# Designing a minibinder for LptC

The target is the LPS export ABC transporter periplasmic protein LptC from Ignavibacteriota.

Target sequence: MTKKSIALFLPLLIFIACASKDEKLLNYKTYVQKISNTVKYEDGFNTIKVIKEKRSIFRSYFLEDELVFINEDLSIGNWGTSANSYFYKNNELIYYTENGIYRIIDSTNKINKFQIRGSIYFDGNEILEAERTKSYGTIEYTQDDVKGIIEHSILLRELARKNKPRN

Starting minibinder sequence: MKDLERIIEFLSEYIEDFIDAETRDSLAKLLRNLKPDQRLPIDLSGNEDAEGDYLFIYYDADENRFEYEFATEEEADARAAAQ

Here is the predicted structure of the unmutated complex.
Amino acid sequence: MTKKSIALFLPLLIFIACASKDEKLLNYKTYVQKISNTVKYEDGFNTIKVIKEKRSIFRSYFLEDELVFINEDLSIGNWGTSANSYFYKNNELIYYTENGIYRIIDSTNKINKFQIRGSIYFDGNEILEAERTKSYGTIEYTQDDVKGIIEHSILLRELARKNKPRN
Amino acid sequence: MKDLERIIEFLSEYIEDFIDAETRDSLAKLLRNLKPDQRLPIDLSGNEDAEGDYLFIYYDADENRFEYEFATEEEADARAAAQ
């Protein structure tokens, strides 16, 4: 390979990687829409998880013995609540959403409320696409946020399997 | 369905935060929609003061009241495996 051939080859590899990521993202968006249109409320079942001041009330949905969807009402004492959703494919979290309302006491001892909304498409532990807002603007998911979301999704998945009703 | 207020007040002991009106409404809906042969599982693992790792709620139609059962993690796993 000449030096010219190597330089031409590198841009092509980058283009192929971008197209593969876009294809996976489109595939996951299509899957999420399919699951959303397929699951029925009456086919889900509820579980409660309580530890310290955190309370999770979540409803789990299985199709053909595979966990596909969880919706969750999460409370953290009097400091906040969040309506979350978790979509699973092949036993892995692929799509997460959150819509929460939180309270904080500012430096003048006034209670301020703010809203967090967001969504993440995952490829394993990596973000394919994400959006997040705090009341007044765009914010980012940190690595700690992503780790926490994935760990919690695994906890809910295992509880859903343990408590799955017979048939 | 009778007995909802009693069982919700009992459950508040194991939900370590306040039971606000929104949470009470949510719990009431869960309990009202509980199918006759279904148990509502509450995972209490990680709570030192809990009498067991799990609390299961069900409705006893013969006694016309909600009943509850504590279980260790081992007992709950055995129940799941038996299904």

Every structure and binding outcome here is a prediction from a modeled interface, not a measurement.

## The binder's first strand and its neighbors

What do Leu40Trp and Asp77Glu do to the starting binder, our first parent?

Prediction: The pair is strongly deleterious, and no reliable complex emerges. In the parent, strand residue Leu40 rests against target Asn46, and Asp77 in the third helix forms a salt bridge with target Lys162. Tryptophan may be too bulky, or the longer glutamate may misplace its charge. The parent is kept.

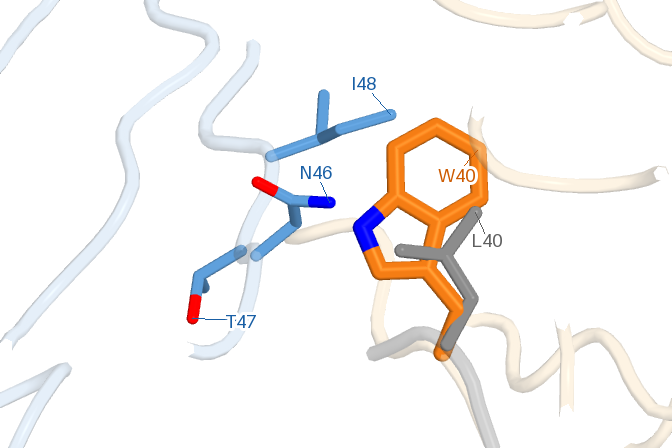
Leu40Trp near target Asn46, Thr47 and Ile48, with the variant overlaid on the parent's pose (old side chain gray, new orange, target blue). Only one of the repeated predictions is pictured each time, with dashes for its possible hydrogen bonds; the text goes by what most predictions agree on, which may be fewer bonds.

How does the binder respond to Leu30Ala with Leu44Pro?

Prediction: Modeled affinity falls sharply, leaving the binding mode uncertain. Leu30, in the second helix, lies against target Asn46 and Ile48, while loop residue Leu44 only grazes target Val50. Alanine could leave a cavity, and proline could distort the backbone just past the strand. Neither is kept.

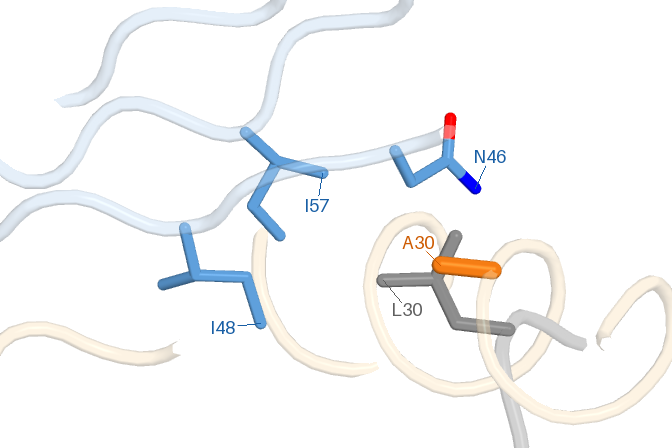
Leu30Ala near target Asn46, Ile48 and Ile57.

What happens with Asp43Ala and Ser45Ala?

Prediction: This variant is far inferior by the score, with no dependable pose, and is dropped. The parent's Asp43 pairs its backbone with target Ile48 and Val50 and forms a salt bridge with target Lys49, which Ser45 also hydrogen-bonds. Alanine can still make backbone bonds, so losing the polar side chains around this lysine is a plausible cause.

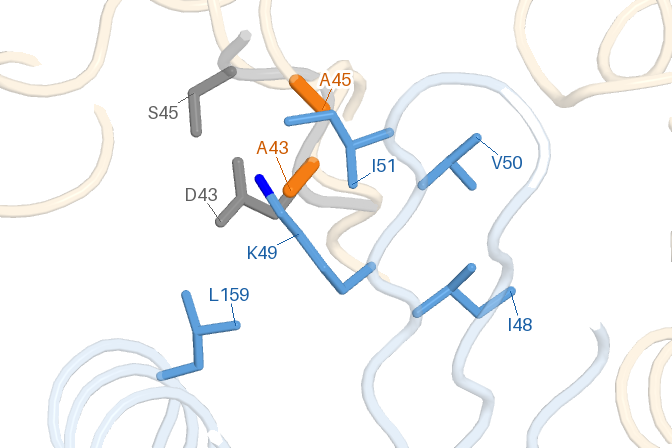
Asp43Ala and Ser45Ala overlaid on the parent's pose, near target Ile48, Lys49, Val50, Ile51 and Leu159.

What about Gln38Phe with Pro41Ser?

Prediction: Computed binding is greatly reduced, and the binder cannot be placed with confidence. Loop residue Gln38 has no lasting target contact in the parent, but Pro41 touches target Thr47 and Asn163 and pairs its backbone with Ile48. Serine offers less nonpolar surface, though the phenylalanine could also be responsible. The parent stays.

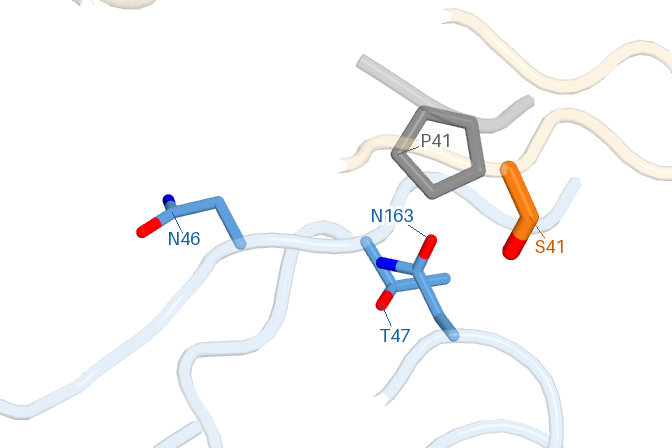
Pro41Ser near target Asn46, Thr47 and Asn163.

How do Pro41Thr and Asp43Tyr fare together?

Prediction: They are highly deleterious, yield no credible pose and are discarded. Both sit in the strand that pairs with target Ile48. Tyrosine removes the charge facing target Lys49 and may crowd Leu159, while threonine puts a branched, polar group beside target Thr47.

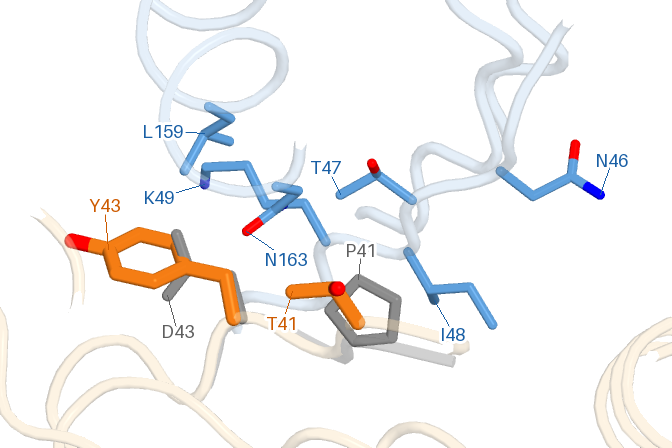
Asp43Tyr and Pro41Thr near target Asn46, Thr47, Ile48, Lys49, Leu159 and Asn163.

What follows from Leu40Val and Phe56Trp?

Prediction: Expected affinity drops steeply, and the model settles on no clear complex. Valine may be too short to replace Leu40 against target Asn46. Phe56, in the second strand, only brushes target Asn163, and a larger ring might disturb the interface or the binder's own fold. The parent is unchanged.

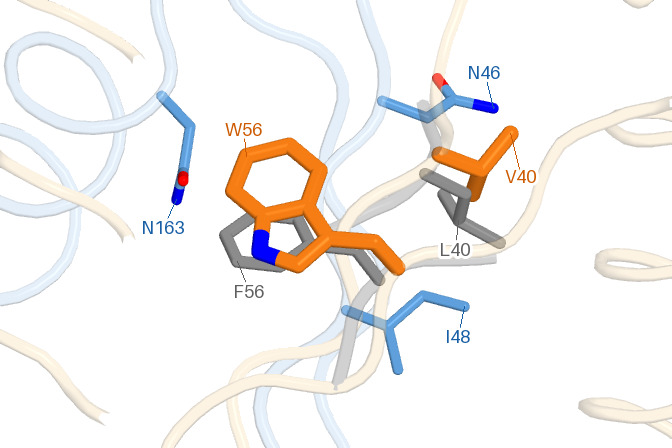
Leu40Val and Phe56Trp near target Asn46, Ile48 and Asn163.

## The helices and loops

What does Leu30Ile do alone?

Prediction: Modeled binding is improved, and this variant becomes the parent. Ile30 keeps the contact with target Asn46 but gives up Ile48, which binder Leu40 now reaches. Moving the side chain's branch point seems to let these hydrophobic residues fit together better.

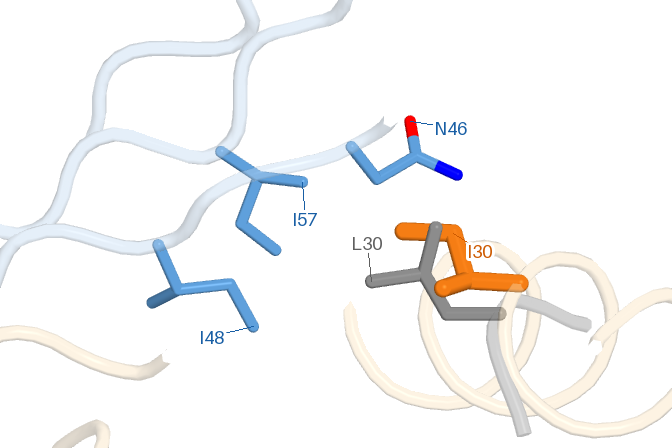
Leu30Ile near target Asn46, Ile48 and Ile57.

What is the effect of Phe18Ser with Gln83Asp?

Prediction: The pair is about neutral and is not adopted. Loop residue 18 loses only a glancing contact with target Asn78. At the binder's C-terminus, Asp83 still touches target Arg166 but lacks Gln83's backbone hydrogen bond, and its negative side chain forms no salt bridge. Both sites appear peripheral.

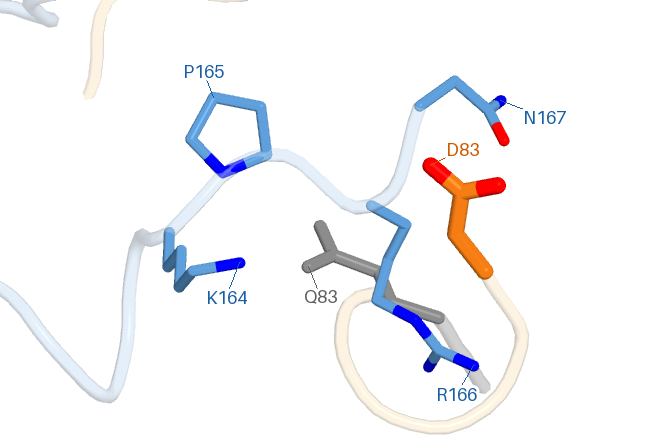
Gln83Asp near target Lys164, Pro165, Arg166 and Asn167.

Where do Ile30Ser and Glu73Tyr lead?

Prediction: Computed affinity falls, so the parent stands. Ser30 adds a hydrogen bond to target Asn46 but has less hydrophobic bulk. In the third helix, Tyr73 merely leans on target Lys162, where Glu73 made a salt bridge. That lysine also loses its salt bridge to binder Asp77 and its hydrogen bond to Tyr54. New hydrogen bonds elsewhere apparently do not compensate.

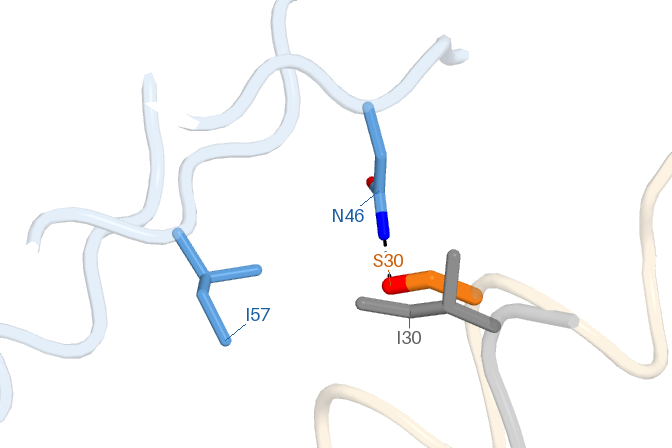
Ile30Ser near target Asn46 and Ile57.

## The strand pairing and the target's C-terminal region

What comes of Pro41Ile with Leu44His?

Prediction: The variant is much inferior by the score, lacks a trustworthy pose and is set aside. Isoleucine, branched near the backbone, may fit poorly where Pro41 meets target Thr47 and Asn163. Leu44 hardly touches target Val50, but it could matter to the binder's own structure.

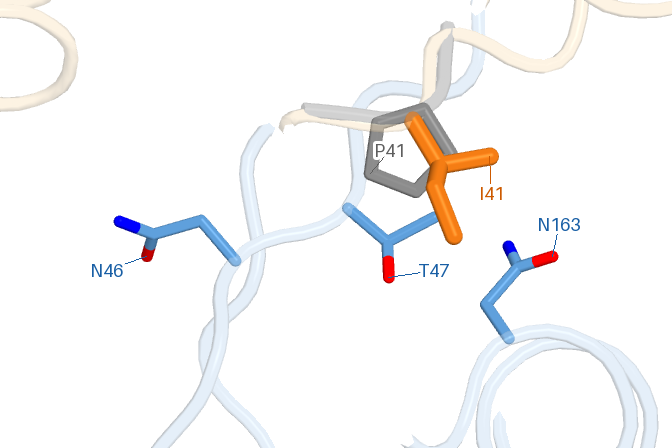
Pro41Ile near target Asn46, Thr47 and Asn163.

How does the interface take Arg39Gln and Pro41Met?

Prediction: Modeled affinity rises, and both mutations pass into the parent. Gln39 hydrogen-bonds to target Asn163, whereas Arg39 had no stable contact. Met41 retains proline's contacts, adds backbone pairing with target Asn46, and reaches Leu159 and Lys162. The pose shifts: binder Lys35 gains a salt bridge with target Asp43, while binder Asn47 loses its hydrogen bonds.

Unlike proline, methionine has a backbone NH to donate. So do serine, threonine and isoleucine, which suggests that its long, flexible side chain matters too. Each was tried with a different second mutation, however, so methionine's share is unknown.

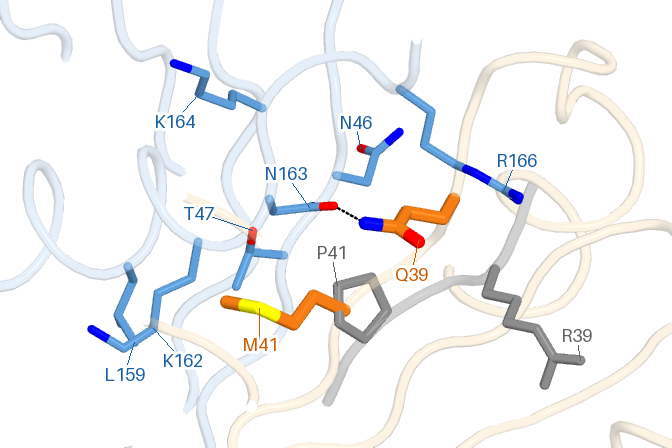
Pro41Met and Arg39Gln near target Asn46, Thr47, Leu159, Lys162, Asn163, Lys164 and Arg166.

What changes with Gln38Glu and Gln39Lys?

Prediction: Expected binding is essentially unchanged, and the glutamines are kept. Gln38 hydrogen-bonds to the backbone of target Glu42 and Gly44, and Gln39 to Asn163. Their replacements only skim target Phe45 and Asn163, the pose moves, and binder Lys35 loses its salt bridge. Binder Arg79 no longer sits close to the like-charged target Arg166, which may offset these losses.

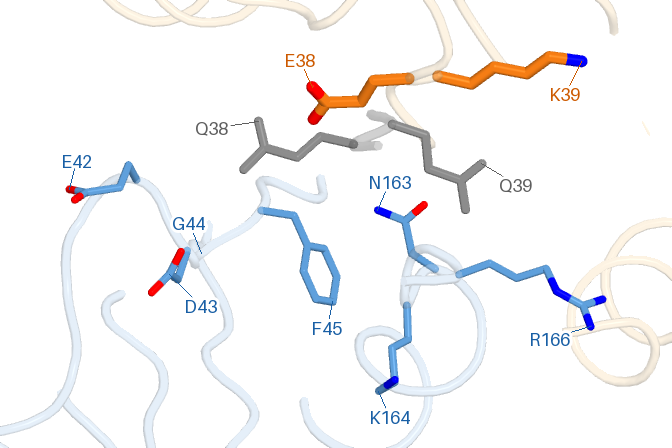
Gln38Glu and Gln39Lys near target Glu42, Asp43, Gly44, Phe45, Asn163, Lys164 and Arg166.

What is the outcome of Ser45Thr with Phe56Tyr?

Prediction: The pair is beneficial in the model and is carried forward. Thr45 preserves serine's hydrogen bond to target Lys49. Phe56 only brushed target Lys162 and Asn163, whereas Tyr56 hydrogen-bonds to the Lys162 backbone. The added hydroxyl is a likely contributor, although neither mutation is tested alone.

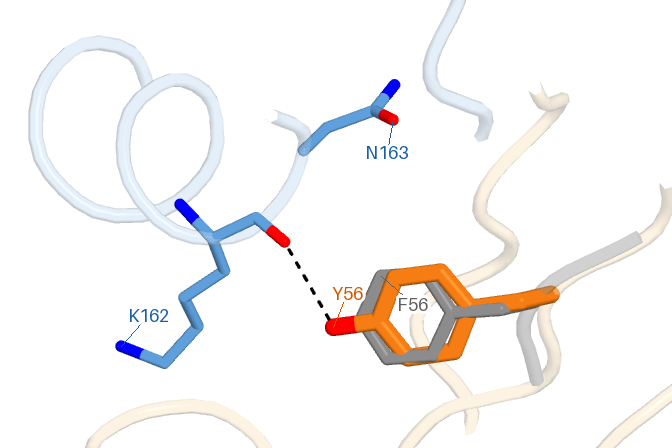
Phe56Tyr near target Lys162 and Asn163.

## The first and second helices

How do Thr23Leu and Leu27Ile affect the second helix's contacts?

Prediction: The variant is superior by the score and becomes the parent. Leu23 trades threonine's hydrogen bond to target Arg55 for packing across Ile48, Arg55 and Ile57. Ile27 sits against Ile48, which Leu27 scarcely reached, and binder Glu22 gains a salt bridge with Arg55. Fuller coverage of this hydrophobic patch probably explains the gain.

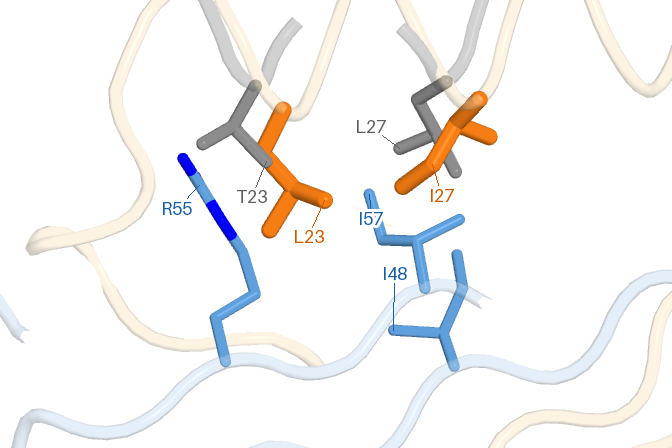
Thr23Leu and Leu27Ile near target Ile48, Arg55 and Ile57.

What do Ile8Met and Phe18Leu do?

Prediction: Computed affinity stays about level, so the parent remains. Neither position 8, in the first helix, nor loop position 18 holds a target contact before or after. Binder Glu22 loses its salt bridge with target Arg55 at no evident cost.

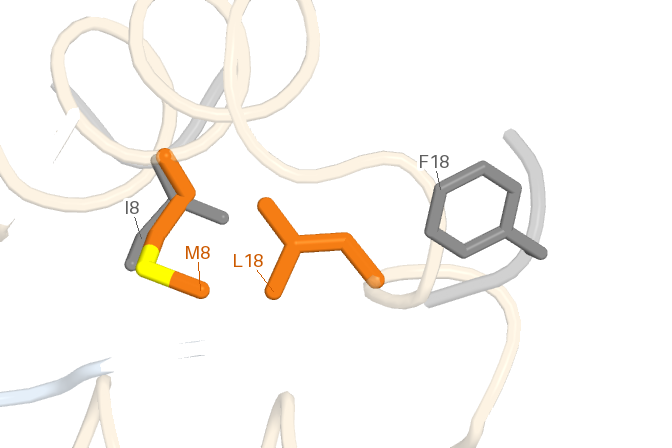
Phe18Leu and Ile8Met, with the parent overlaid on the new pose and no target residue close enough to draw.

## What this target wants from a binder

The best design carries Thr23Leu, Leu27Ile, Leu30Ile, Arg39Gln, Pro41Met, Ser45Thr and Phe56Tyr. It is predicted to bind far better than the start, with a confidently modeled interface.

Final sequence: MKDLERIIEFLSEYIEDFIDAELRDSIAKILRNLKPDQQLMIDLTGNEDAEGDYLYIYYDADENRFEYEFATEEEADARAAAQ

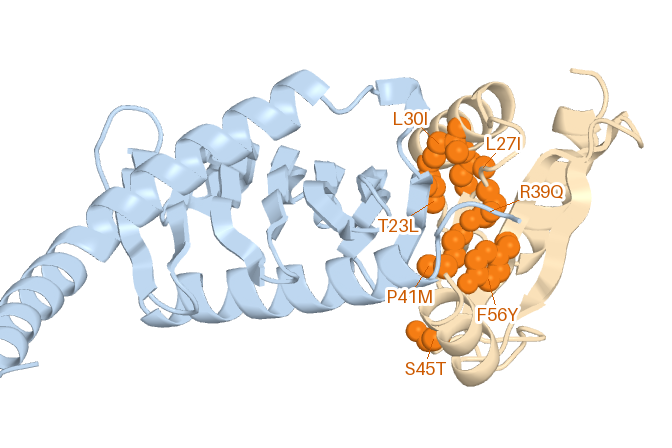
The final complex, with the target pale blue, the binder pale orange and side chains that differ from the start as orange spheres.

The predictions favor a binder strand whose backbone pairs with target Asn46 and Ile48, with methionine at binder position 41 reaching toward target Leu159 and Lys162. Beside it, they favor aliphatic side chains at binder positions 23, 27, 30 and 40, covering target Asn46, Ile48 and Ile57.

Around this core, the favored design meets the target's lysines with acids and hydroxyls: binder Asp43 and a hydroxyl at position 45 for Lys49, and binder Glu73, Asp77 and Tyr56 for Lys162. Binder positions 8, 18 and 83 appear tolerant, as do 38 and 39 once Met41 is present.

The predictions argue against small residues at binder position 30, resizing Leu40, removing the charge at 43 or 73, replacing Leu44 with proline or histidine, and placing serine, threonine or isoleucine at 41. Each warning comes from paired mutations, so none is established for a single position.